The target was an RNA-binding protein from Lactobacillaceae.

Target sequence: MEVDRNVEVKYPAIFRDEGTYWDVRFPDVPAAQTFGASVQVAADNAANALAIALFEQSRPAASNPQYWRLASTEFVVWITMANVQFGPGEDTPEPMN

Starting antibody Fv, numbered sequentially along each chain: VH: QVQLQESGPGLVKPSETLSLTCTVSGFSIYKYLLHWVRQAPGKGLEWLGVINNGGSIQYNTPFTSRLTISVDTSKNQFSLKLSSVTAADTAVYYCARFLDYPFDHWGQGTLVTVSS VL: EIVLTQSPDFQSVTPKEKVTITCRASQSVESYLHWYQQKPDQSPKLLIKHVDQLMSGIPSRFSGSGSGTDFTLTINSLEAEDAATYYCQQTLSMPRTFGQGTKLEIK

The predicted pose of the binder on its target:
Amino acid sequence: MEVDRNVEVKYPAIFRDEGTYWDVRFPDVPAAQTFGASVQVAADNAANALAIALFEQSRPAASNPQYWRLASTEFVVWITMANVQFGPGEDTPEPMN
Amino acid sequence: QVQLQESGPGLVKPSETLSLTCTVSGFSIYKYLLHWVRQAPGKGLEWLGVINNGGSIQYNTPFTSRLTISVDTSKNQFSLKLSSVTAADTAVYYCARFLDYPFDHWGQGTLVTVSS
Amino acid sequence: EIVLTQSPDFQSVTPKEKVTITCRASQSVESYLHWYQQKPDQSPKLLIKHVDQLMSGIPSRFSGSGSGTDFTLTINSLEAEDAATYYCQQTLSMPRTFGQGTKLEIK
């Protein structure tokens, strides 16, 4: 069941090592694809990307990643959606949820 | 209606810096990522790079020392600078919107000629 | 870097014929393979995303198939307006790469 804005929203993401960067994709939220130079930067970018992608959208159910077939360069991280505030004066929006 | 528009000087001298701006309407550039792509006359498409809304950057390998991509979300503008240009940099330059992995919208392109 | 090789480079085709363009990747791109049409003096236009998902407004005579390293774009009864250059693109990895293009002309 989809949760409202007052409950922690998280989705499993696939992190793939590309050598010089990490690709991050969300099978449940395709628009939230992102990347970063390190796992931590990629994870921070992923939390923001979820918030941006799901802003004023219905929230799909999170899949169970135990059945996913991962490449040897991949692993799963559960990413909590960031609170993003869409407003003036900043290059990066702050979370609203 | 989604629109992308590249702008900048059409002629650049060798060794100088090529500077382009992509202005968009119908969407916010912080919600969707833009990439730069170019096409030399009569040739195929060459991806140049991207900056995401977290400030992370990827440039195509041949350009890592010469290319700067930046975004100004308050102006809804996406910019490219390519330094130390040669005739090999003559091309049509496109900005393109990245959505769910393909580029679903492209600007009309702007030709930049590098010549003395 | 993932190299995409298209075949053929060029084809002259009679209207109403079926056209097949292939794209072979140097390594698996899974299903992150997309097709673009570019007419002279125009920007590329996305036709098909993720192998076989036809974009809204694209005629049903266009279709895509394949997986992994071997992909096909099919035009099932070519029309005069289909004269263009066609590019495949992979987006599994950066750098994003394109095939060299296939130019179709009408006889």
């Amino acid at each position: 069941m989809e949760v409202d804005r007052n409950v922690e929203v998280k989705y499993p993401a696939i992190f793939r090592d590309e050598g010089t960067y990490w690709d991050v994709r969300f099978p449940d939220v395709p628009a939230a694809q992102t990347f970063g130079a390190s796992v931590q930067v990629a994870a921070d970018n992923a939390a923001n990307a979820l918030a941006i992608a799901l802003f004023e959208q219905s929230r799909p159910a999170a899949s169970n990643p135990q059945y996913w077939r991962l490449a040897s360069t991949e692993f799963v991280v559960w990413i909590t959606m960031a609170n993003v505030q869409f407003g003036p004066g900043e290059d990066t929006p702050e979370p609203m949820n | 209606q989604v629109q992308l528009q590249e702008s900048g000087p059409g002629l650049v001298k060798p060794s100088e810096t090529l500077s382009l701006t992509c202005t968009v309407s119908g969407f916010s550039i912080y919600k969707y990522l833009l990439h730069w792509v170019r096409q030399a006359p009569g040739k195929g498409l060459e991806w140049l790079g991207v900056i995401n809304n977290g400030g992370s950057i990827q440039y195509n390998t041949p350009f890592t020392s010469r290319l700067t991509i930046s975004v100004d979300t308050s102006k809804n503008q996406f910019s490219l600078k390519l330094s130390s240009v040669t005739a090999a940099d003559t091309a049509v330059y496109y900005c393109a919107r990245f959505l769910d992995y393909p580029f679903d919208h492209w600007g009309q392109g702007t030709l930049v000629t590098v010549s003395s | 870097e993932i190299v995409l090789t298209q075949s053929p480079d060029f084809q002259s085709v009679t209207p109403k014929e079926k056209v097949t363009i292939t794209c072979r990747a140097s390594q698996s791109v899974e299903s992150y393979l997309h097709w673009y049409q570019q007419k002279p003096d125009q920007s590329p236009k996305l036709l098909i995303k993720h192998v076989d998902q036809l974009m809204s407004g694209i005629p049903s005579r266009f279709s895509g198939s394949g997986s992994g390293t071997d992909f096909t774009l099919t035009i099932n009864s070519l029309e005069a307006e289909d004269a263009a250059t066609y590019y495949c693109q992979q987006t599994l990895s950066m750098p994003r790469t394109f095939g060299q293009g296939t130019k179709l002309e009408i006889k």

Every structure described here was a computed model, and every binding outcome a prediction drawn from such models rather than a measurement.

## Mutant 1: H:Y30M and L:M94L

The substitutions were H:Y30M and L:M94L (H: marks the heavy chain, L: the light chain, and target residues have no prefix). H:Tyr30 had rested against Phe86 and Pro93, while L:Met94 touched Tyr21 and Phe35 and hydrogen-bonded to Tyr21 through its backbone.

The modelled interaction got weaker, so the starting design remained the template, the best design so far. In a shifted pose, H:Met30 only grazed Ile52, and L:Leu94 kept Tyr21 but lost Phe35. Reduced packing at either site could have been responsible.

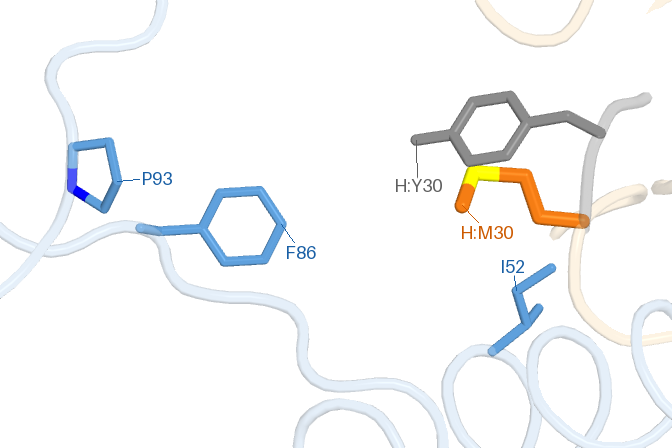
H:Y30M with Ile52, Phe86 and Pro93, showing the old side chain in gray, the new one in orange and target residues in blue. Only one of the repeated predictions is pictured each time, with dashes for its possible hydrogen bonds; the discussion ignores those that don't recur across predictions.

## Mutant 2: H:G54L and L:M94F

H:G54L added a side chain where glycine had only brushed Asn45, and L:M94F replaced the methionine lying against Tyr21 and Phe35.

The pair was expected to reduce affinity sharply. Yet H:Leu54 nestled against Asn45 and Asn48, and L:Phe94 preserved the methionine's interactions, so the contacts did not explain the loss.

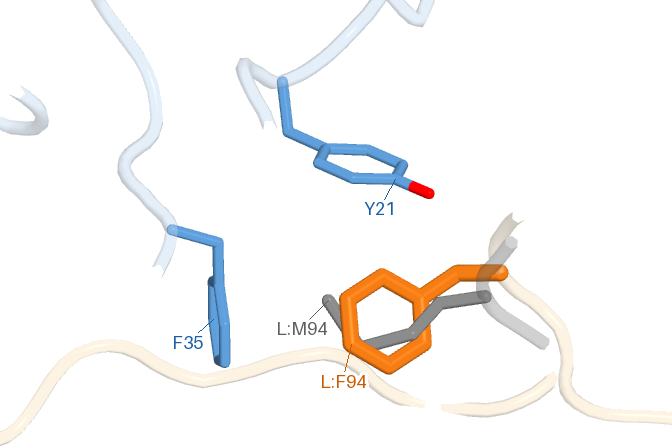
L:M94F beside Tyr21 and Phe35.

## Mutant 3: H:V50I and H:S56L

H:V50I and H:S56L enlarged two residues that touched Phe35. H:Ser56 had also hydrogen-bonded to Asn45.

Predicted binding weakened. The antibody moved, H:Ile50 had no stable contact, and H:Leu56 met Phe35 and Asn45 without a hydrogen bond. Contacts appeared at Ala31 and Phe55, but H:Asn52 lost Phe35 and H:Tyr30 lost Pro93. The extra bulk may have disturbed the fit around Phe35.

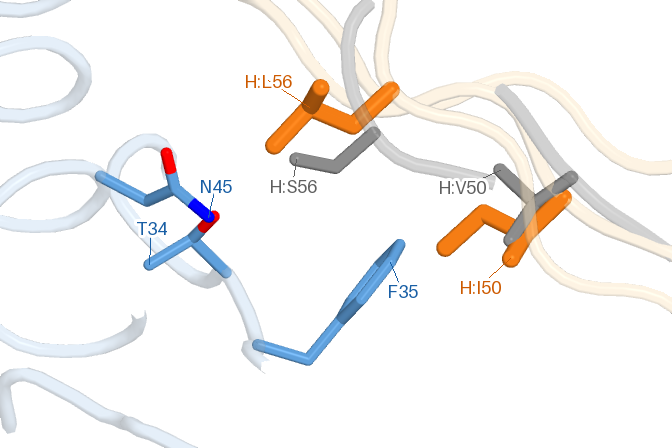
H:S56L and H:V50I near Thr34, Phe35 and Asn45, with the old binder overlaid on the new pose.

## Mutant 4: H:G54N, H:S56F and L:R96K

H:G54N and L:R96K altered residues in light contact with Asn45 and Gln33, respectively, while H:S56F replaced the serine engaging Phe35 and Asn45.

The modelled interaction became much weaker. H:Asn54 hydrogen-bonded to Asn45 in a shifted pose, but H:Phe56 hardly reached the serine's partners. Despite new packing at Pro30 and Arg25, the light chain lost hydrogen bonds to Arg25 and Arg16. A ring probably fitted poorly at H:56.

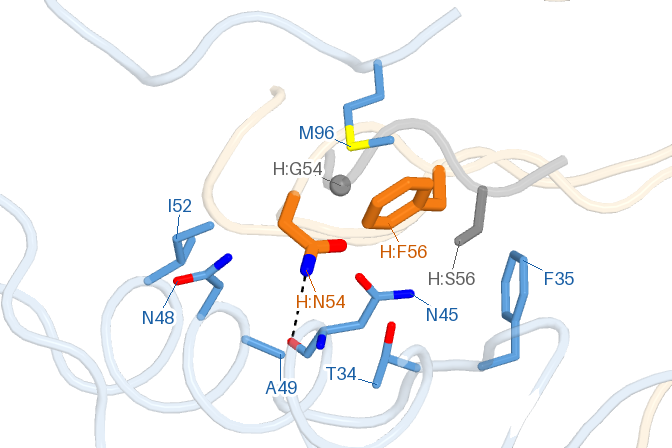
H:S56F and H:G54N with nearby Phe35, Asn45 and Asn48.

## Mutant 5: H:S56R, L:Y32F and L:L92Y

H:S56R, L:Y32F and L:L92Y all changed hydrogen-bonding residues. H:Ser56 had bonded to Asn45, L:Tyr32 to Arg25, and the backbone of L:Leu92 to Arg16.

Expected affinity fell steeply, and the antibody could not be placed reliably, leaving no contacts to interpret. Removing the serine and tyrosine hydroxyls was one plausible cause.

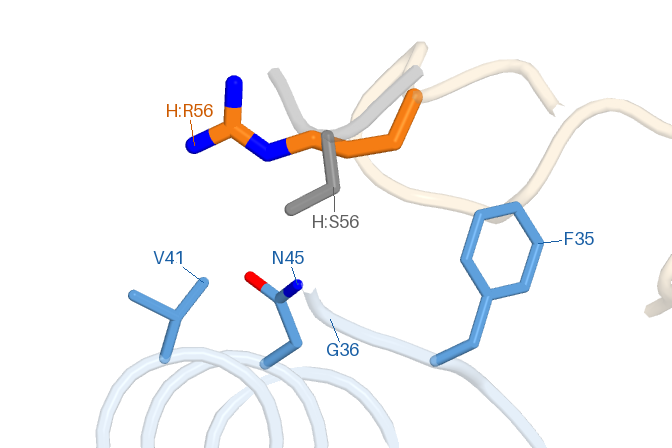
H:S56R with Phe35, Gly36, Val41 and Asn45.

## Mutant 6: H:Y30F and H:N52R

H:Y30F removed the hydroxyl from the ring touching Phe86 and Pro93. H:N52R replaced an asparagine that lay against Phe35 and hydrogen-bonded to its backbone and to Thr34.

The result was a far weaker modelled interaction. H:Arg52 formed a salt bridge with Asp23 and bonded to the Gln33 backbone, but the pose changed and H:Phe30 moved onto Ile52. The new charge pair apparently could not compensate for the original fit.

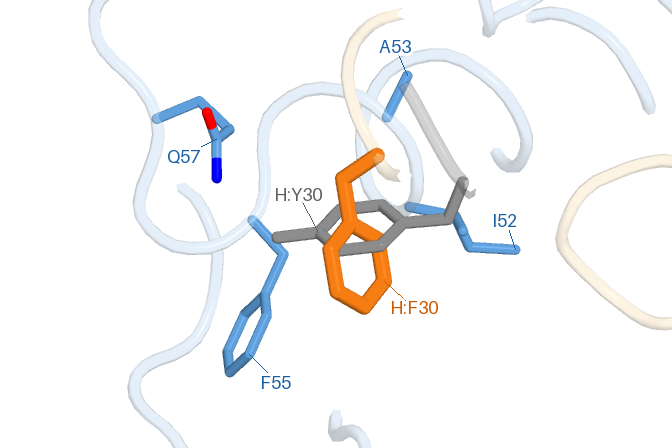
H:Y30F near Ile52, Ala53 and Phe55, with the old binder overlaid on the new pose.

## Mutant 7: H:V50L and H:N53R

H:V50L lengthened the valine touching Phe35, and H:N53R put a long, charged side chain where asparagine had met Ile52.

Together they were predicted to reduce affinity greatly. No dependable pose emerged, so crowding at either position remained only a possible explanation.

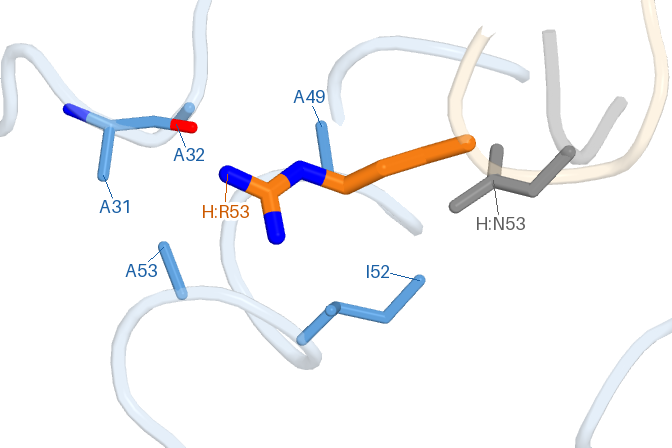
H:N53R, superimposed on the template's pose, near Ala31, Ala49 and Ile52.

## Mutant 8: H:Y30Q, H:N52S and H:N53Q

H:Y30Q removed the ring beside Phe86 and Pro93, H:N52S shortened the asparagine bonded to Thr34 and Phe35, and H:N53Q extended the one touching Ile52.

The computed interaction weakened. In an altered pose, H:Gln53 hydrogen-bonded to Thr34 and the Gln33 backbone, and H:Leu33 reached Phe35. However, H:Ser52 touched Phe35 without hydrogen bonds and H:Gln30 merely skimmed Ile52. Those losses probably outweighed the gains.

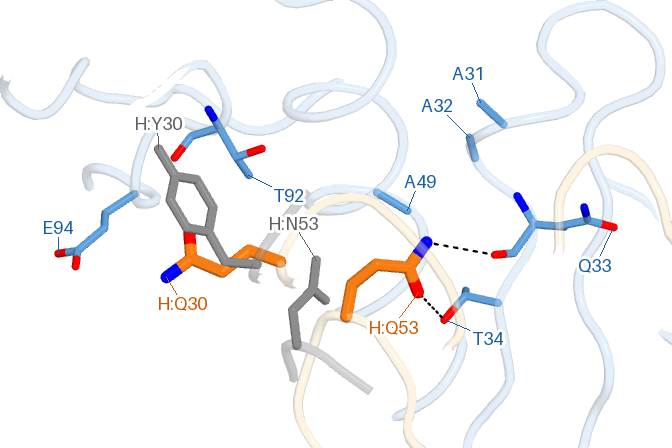
H:Y30Q and H:N53Q with Gln33, Thr34, Ala49 and Thr92.

## Mutant 9: H:N52K, H:N53D and H:Y101D

H:N52K, H:N53D and H:Y101D each introduced a charge. H:Asn52 had engaged Thr34 and Phe35, H:Asn53 had touched Ile52, and H:Tyr101 had hydrogen-bonded to Asp23 while leaning on Gln33.

Predicted affinity dropped a long way, with no trustworthy pose. Charges are costly to bury without partners, and H:Asp101 might also have been repelled by Asp23.

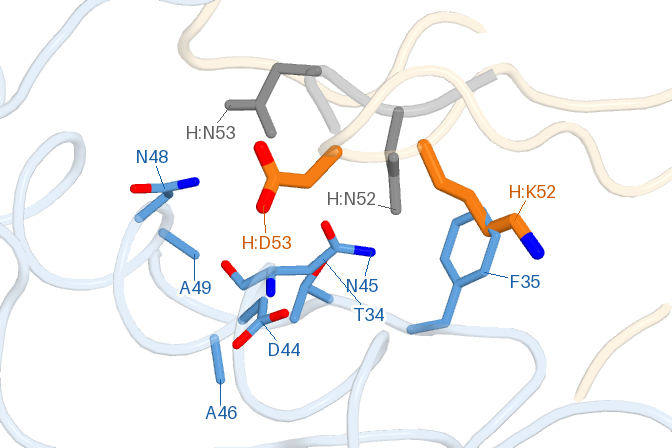
H:N52K and H:N53D, superimposed on the template's pose, near Thr34, Phe35 and Asn45.

## Mutant 10: L:S93N and L:M94F

L:S93N replaced the serine hydrogen-bonded to Glu18, and L:M94F the methionine beside Tyr21 and Phe35.

This mutant was expected to bind more weakly. L:Phe94 again kept the methionine's contacts, whereas L:Asn93 only brushed Arg16, Glu18 and Tyr21. The missing Glu18 bond was a likely contributor, although a cost from the phenylalanine could not be excluded.

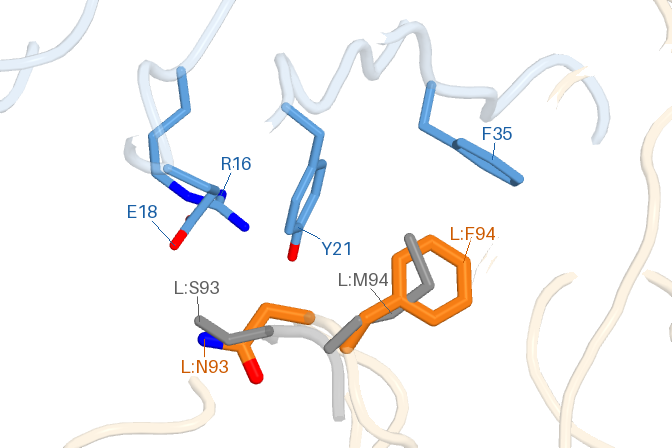
L:M94F and L:S93N with Arg16, Glu18, Tyr21 and Phe35.

## Mutant 11: H:V50Y, H:S56H and L:S93N

H:V50Y and H:S56H placed rings at two positions touching Phe35, the second also bonded to Asn45. L:S93N again replaced the partner of Glu18.

A large loss of affinity was predicted, and the binding geometry was uncertain. As in mutant 3, the space around Phe35 may have been too tight for larger residues.

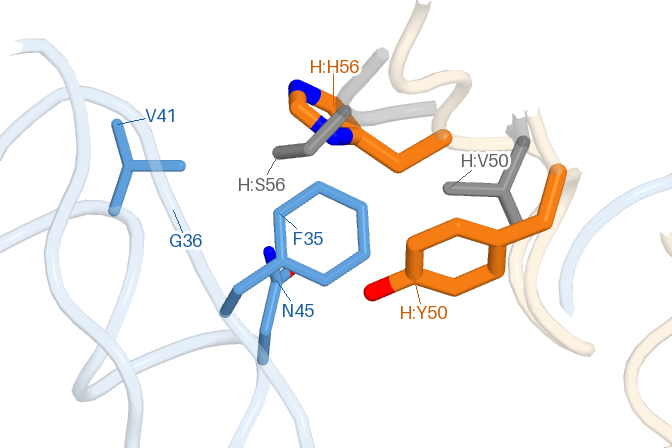
H:S56H and H:V50Y, superimposed on the template's pose, near Phe35, Val41 and Asn45.

## Mutant 12: H:N52R and L:R96K

H:N52R replaced the asparagine bonded to Thr34 and Phe35, this time alongside L:R96K, at a position that scarcely touched Gln33.

The modelled interaction was much weaker and yielded no reliable pose. Every replacement of H:Asn52 had now accompanied a loss, suggesting that its compact amide suited this target strand, although it was never changed alone.

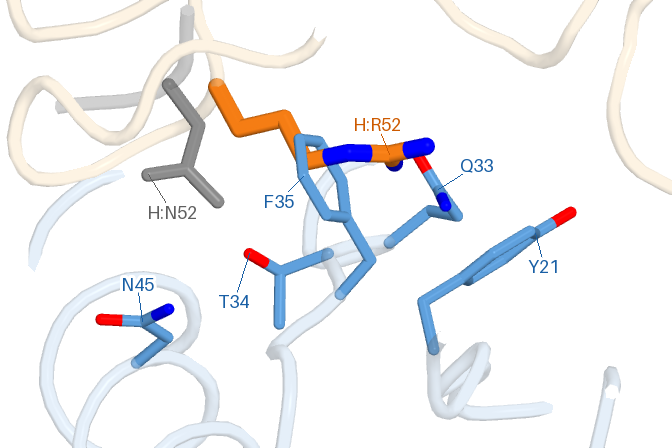
H:N52R, superimposed on the template's pose, near Gln33, Thr34 and Phe35.

## Mutant 13: H:G54T and L:M94V

H:G54T replaced the glycine grazing Asn45, and L:M94V shortened the side chain spanning Tyr21 and Phe35.

These substitutions were expected to reduce affinity. As the pose shifted, H:Thr54 hydrogen-bonded to Asn45 and H:Asn53 to Thr34 and Asn48, but H:Ser56 lost its Asn45 bond. L:Val94 still touched Tyr21, switched its backbone bond to Glu18 and lost Phe35, perhaps being too short to span both rings.

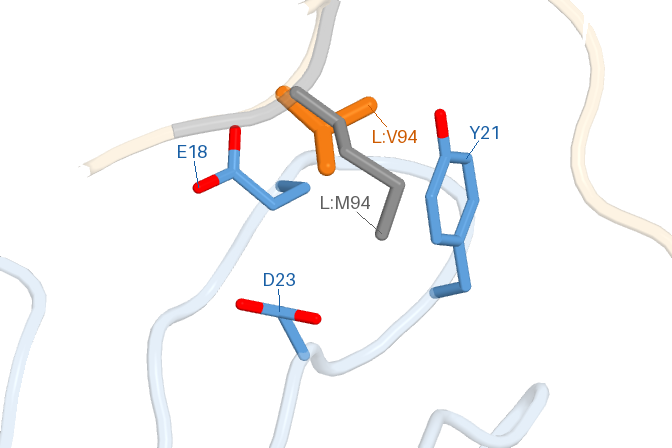
L:M94V near Glu18, Tyr21 and Asp23, with the old binder overlaid on the new pose.

## Mutant 14: H:K31W and L:M94E

H:K31W put a large ring where lysine had rested on Ile52, and L:M94E put a charge where methionine had met Tyr21 and Phe35.

Modelled binding became far weaker. H:Trp31 covered Asn48, Ile52 and Val84, but L:Glu94 hardly touched Tyr21. The repositioned antibody gained contacts at Gln33 and Ile52 while losing those from H:Tyr30 to Pro93 and the hydrogen bonds from H:Asn52 to Thr34 and H:Ser56 to Asn45. A carboxylate probably suited the aromatic patch poorly, though the tryptophan may also have displaced the antibody.

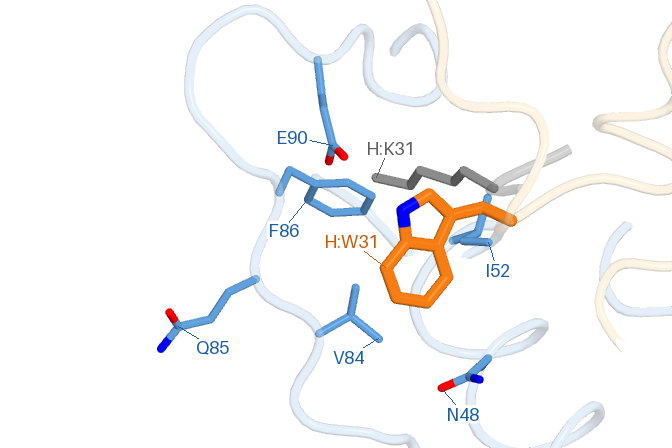
H:K31W near Asn48, Ile52 and Val84, with the old binder overlaid on the new pose.

## Mutant 15: H:N53Q and H:G54S

H:N53Q lengthened the amide touching Ile52, and H:G54S added a hydroxyl where glycine had brushed Asn45.

The modelled interaction got stronger, and this mutant replaced the starting design as the template. H:Gln53 hydrogen-bonded to Thr34 and the Gln33 backbone and lay against Ala49 and Ile52, while H:Ser54 bonded to Asn45 and Asn48.

Glutamine had made the same bonds in mutant 8, but here H:Tyr30 and H:Asn52 were retained. The pair probably added polar contacts without sacrificing the existing fit, although their separate contributions were unknown.

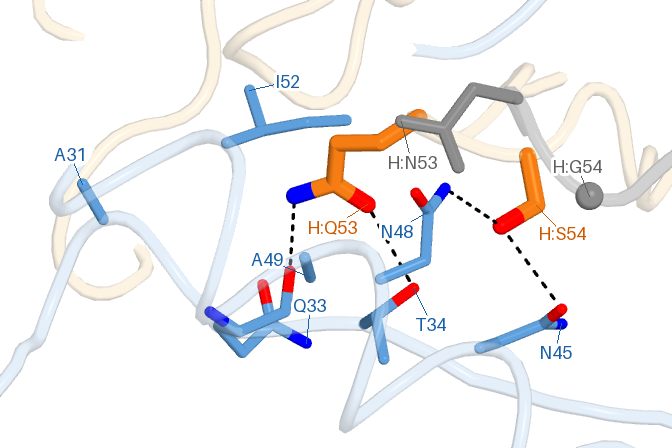
H:N53Q and H:G54S with Gln33, Thr34, Asn45, Asn48, Ala49 and Ile52.

## Mutant 16: H:K31L, H:L33Y and H:V50Y

H:K31L, H:L33Y and H:V50Y changed residues that rested on Ile52, Gln33 and Phe35, respectively.

Against the new template, expected affinity was greatly reduced, and the substitutions were not kept. No convincing pose was found. The two tyrosines may have crowded the stretch from Gln33 to Phe35, consistent with earlier enlargements of H:Val50.

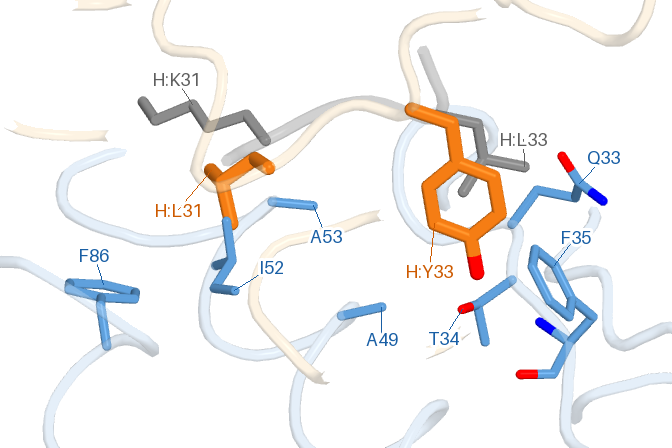
H:K31L and H:L33Y, superimposed on the template's pose, near Gln33, Phe35 and Ile52.

## Mutant 17: H:S28K, H:L33N and L:L92R

H:S28K changed a serine with no lasting target contact. H:L33N and L:L92R replaced leucines lying against Gln33 and Arg16, respectively.

The combination was expected to enhance affinity, and it became the template. H:Lys28 formed a salt bridge with Asp91, and H:Asn33 hydrogen-bonded to the side chain and backbone of Gln33. L:Arg92 paired with Glu18 and bonded through its backbone to Arg16, despite lying near that residue's positive charge. L:Ser93 regained its bond to Glu18, and L:Glu30 no longer sat close to the like-charged Glu74. Better polar and charge matching was the likely reason, though no substitution was tested alone.

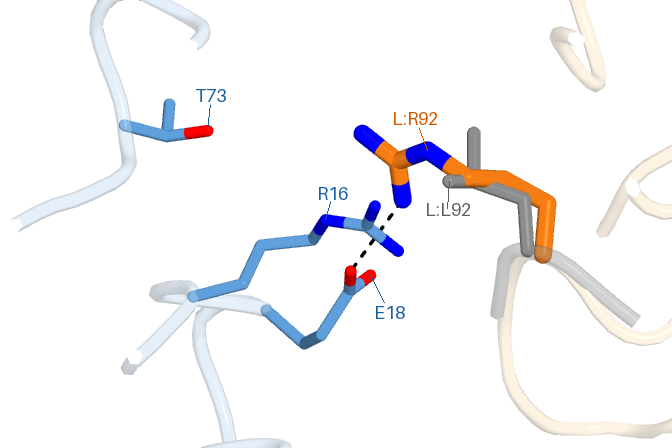
L:L92R with Arg16, Glu18 and Thr73.

## What the predictions favored

Mutant 17 was the best design overall, carrying H:S28K, H:L33N, H:N53Q, H:G54S and L:L92R. Its interface was modelled with confidence, and its predicted interaction was far stronger than that of the starting design.

Final sequence: VH: QVQLQESGPGLVKPSETLSLTCTVSGFKIYKYNLHWVRQAPGKGLEWLGVINQSGSIQYNTPFTSRLTISVDTSKNQFSLKLSSVTAADTAVYYCARFLDYPFDHWGQGTLVTVSS VL: EIVLTQSPDFQSVTPKEKVTITCRASQSVESYLHWYQQKPDQSPKLLIKHVDQLMSGIPSRFSGSGSGTDFTLTINSLEAEDAATYYCQQTRSMPRTFGQGTKLEIK

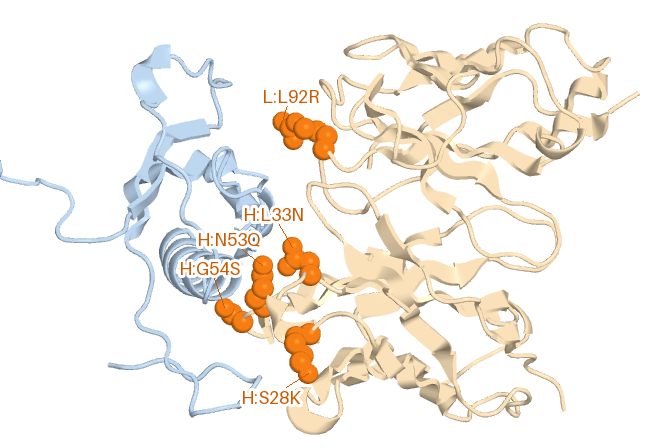
The whole final complex, with the target in pale blue, the binder in pale orange and side chains that differ from the start as orange spheres.

At the center of the interface, the predictions favored neutral hydrogen-bonding side chains. The amides of H:Asn33, H:Asn52 and H:Gln53 engaged the stretch from Gln33 to Phe35, including its backbone. Small hydroxyls suited the neighboring helix, with H:Ser54 and H:Ser56 meeting Asn45 and the former also reaching Asn48.

Around that center, they favored a compact H:Val50 against Phe35, a flexible, nonpolar L:Met94 across Tyr21 and Phe35, and H:Tyr30 against Ile52 and Asp91 to Pro93. H:Tyr101, L:Tyr32 and L:Ser93 supplied hydrogen bonds to Asp23, Arg25 and Glu18, respectively. Added positive charges fitted where they found acidic partners toward the edges, H:Lys28 with Asp91 and L:Arg92 with Glu18.

The changes to avoid, all inferred from combined substitutions, were extra bulk at H:50 or H:56, charges at H:52 or H:53, and replacement of H:Tyr30, H:Asn52 or L:Met94. New contacts did not improve predicted binding when the antibody shifted its pose as they formed.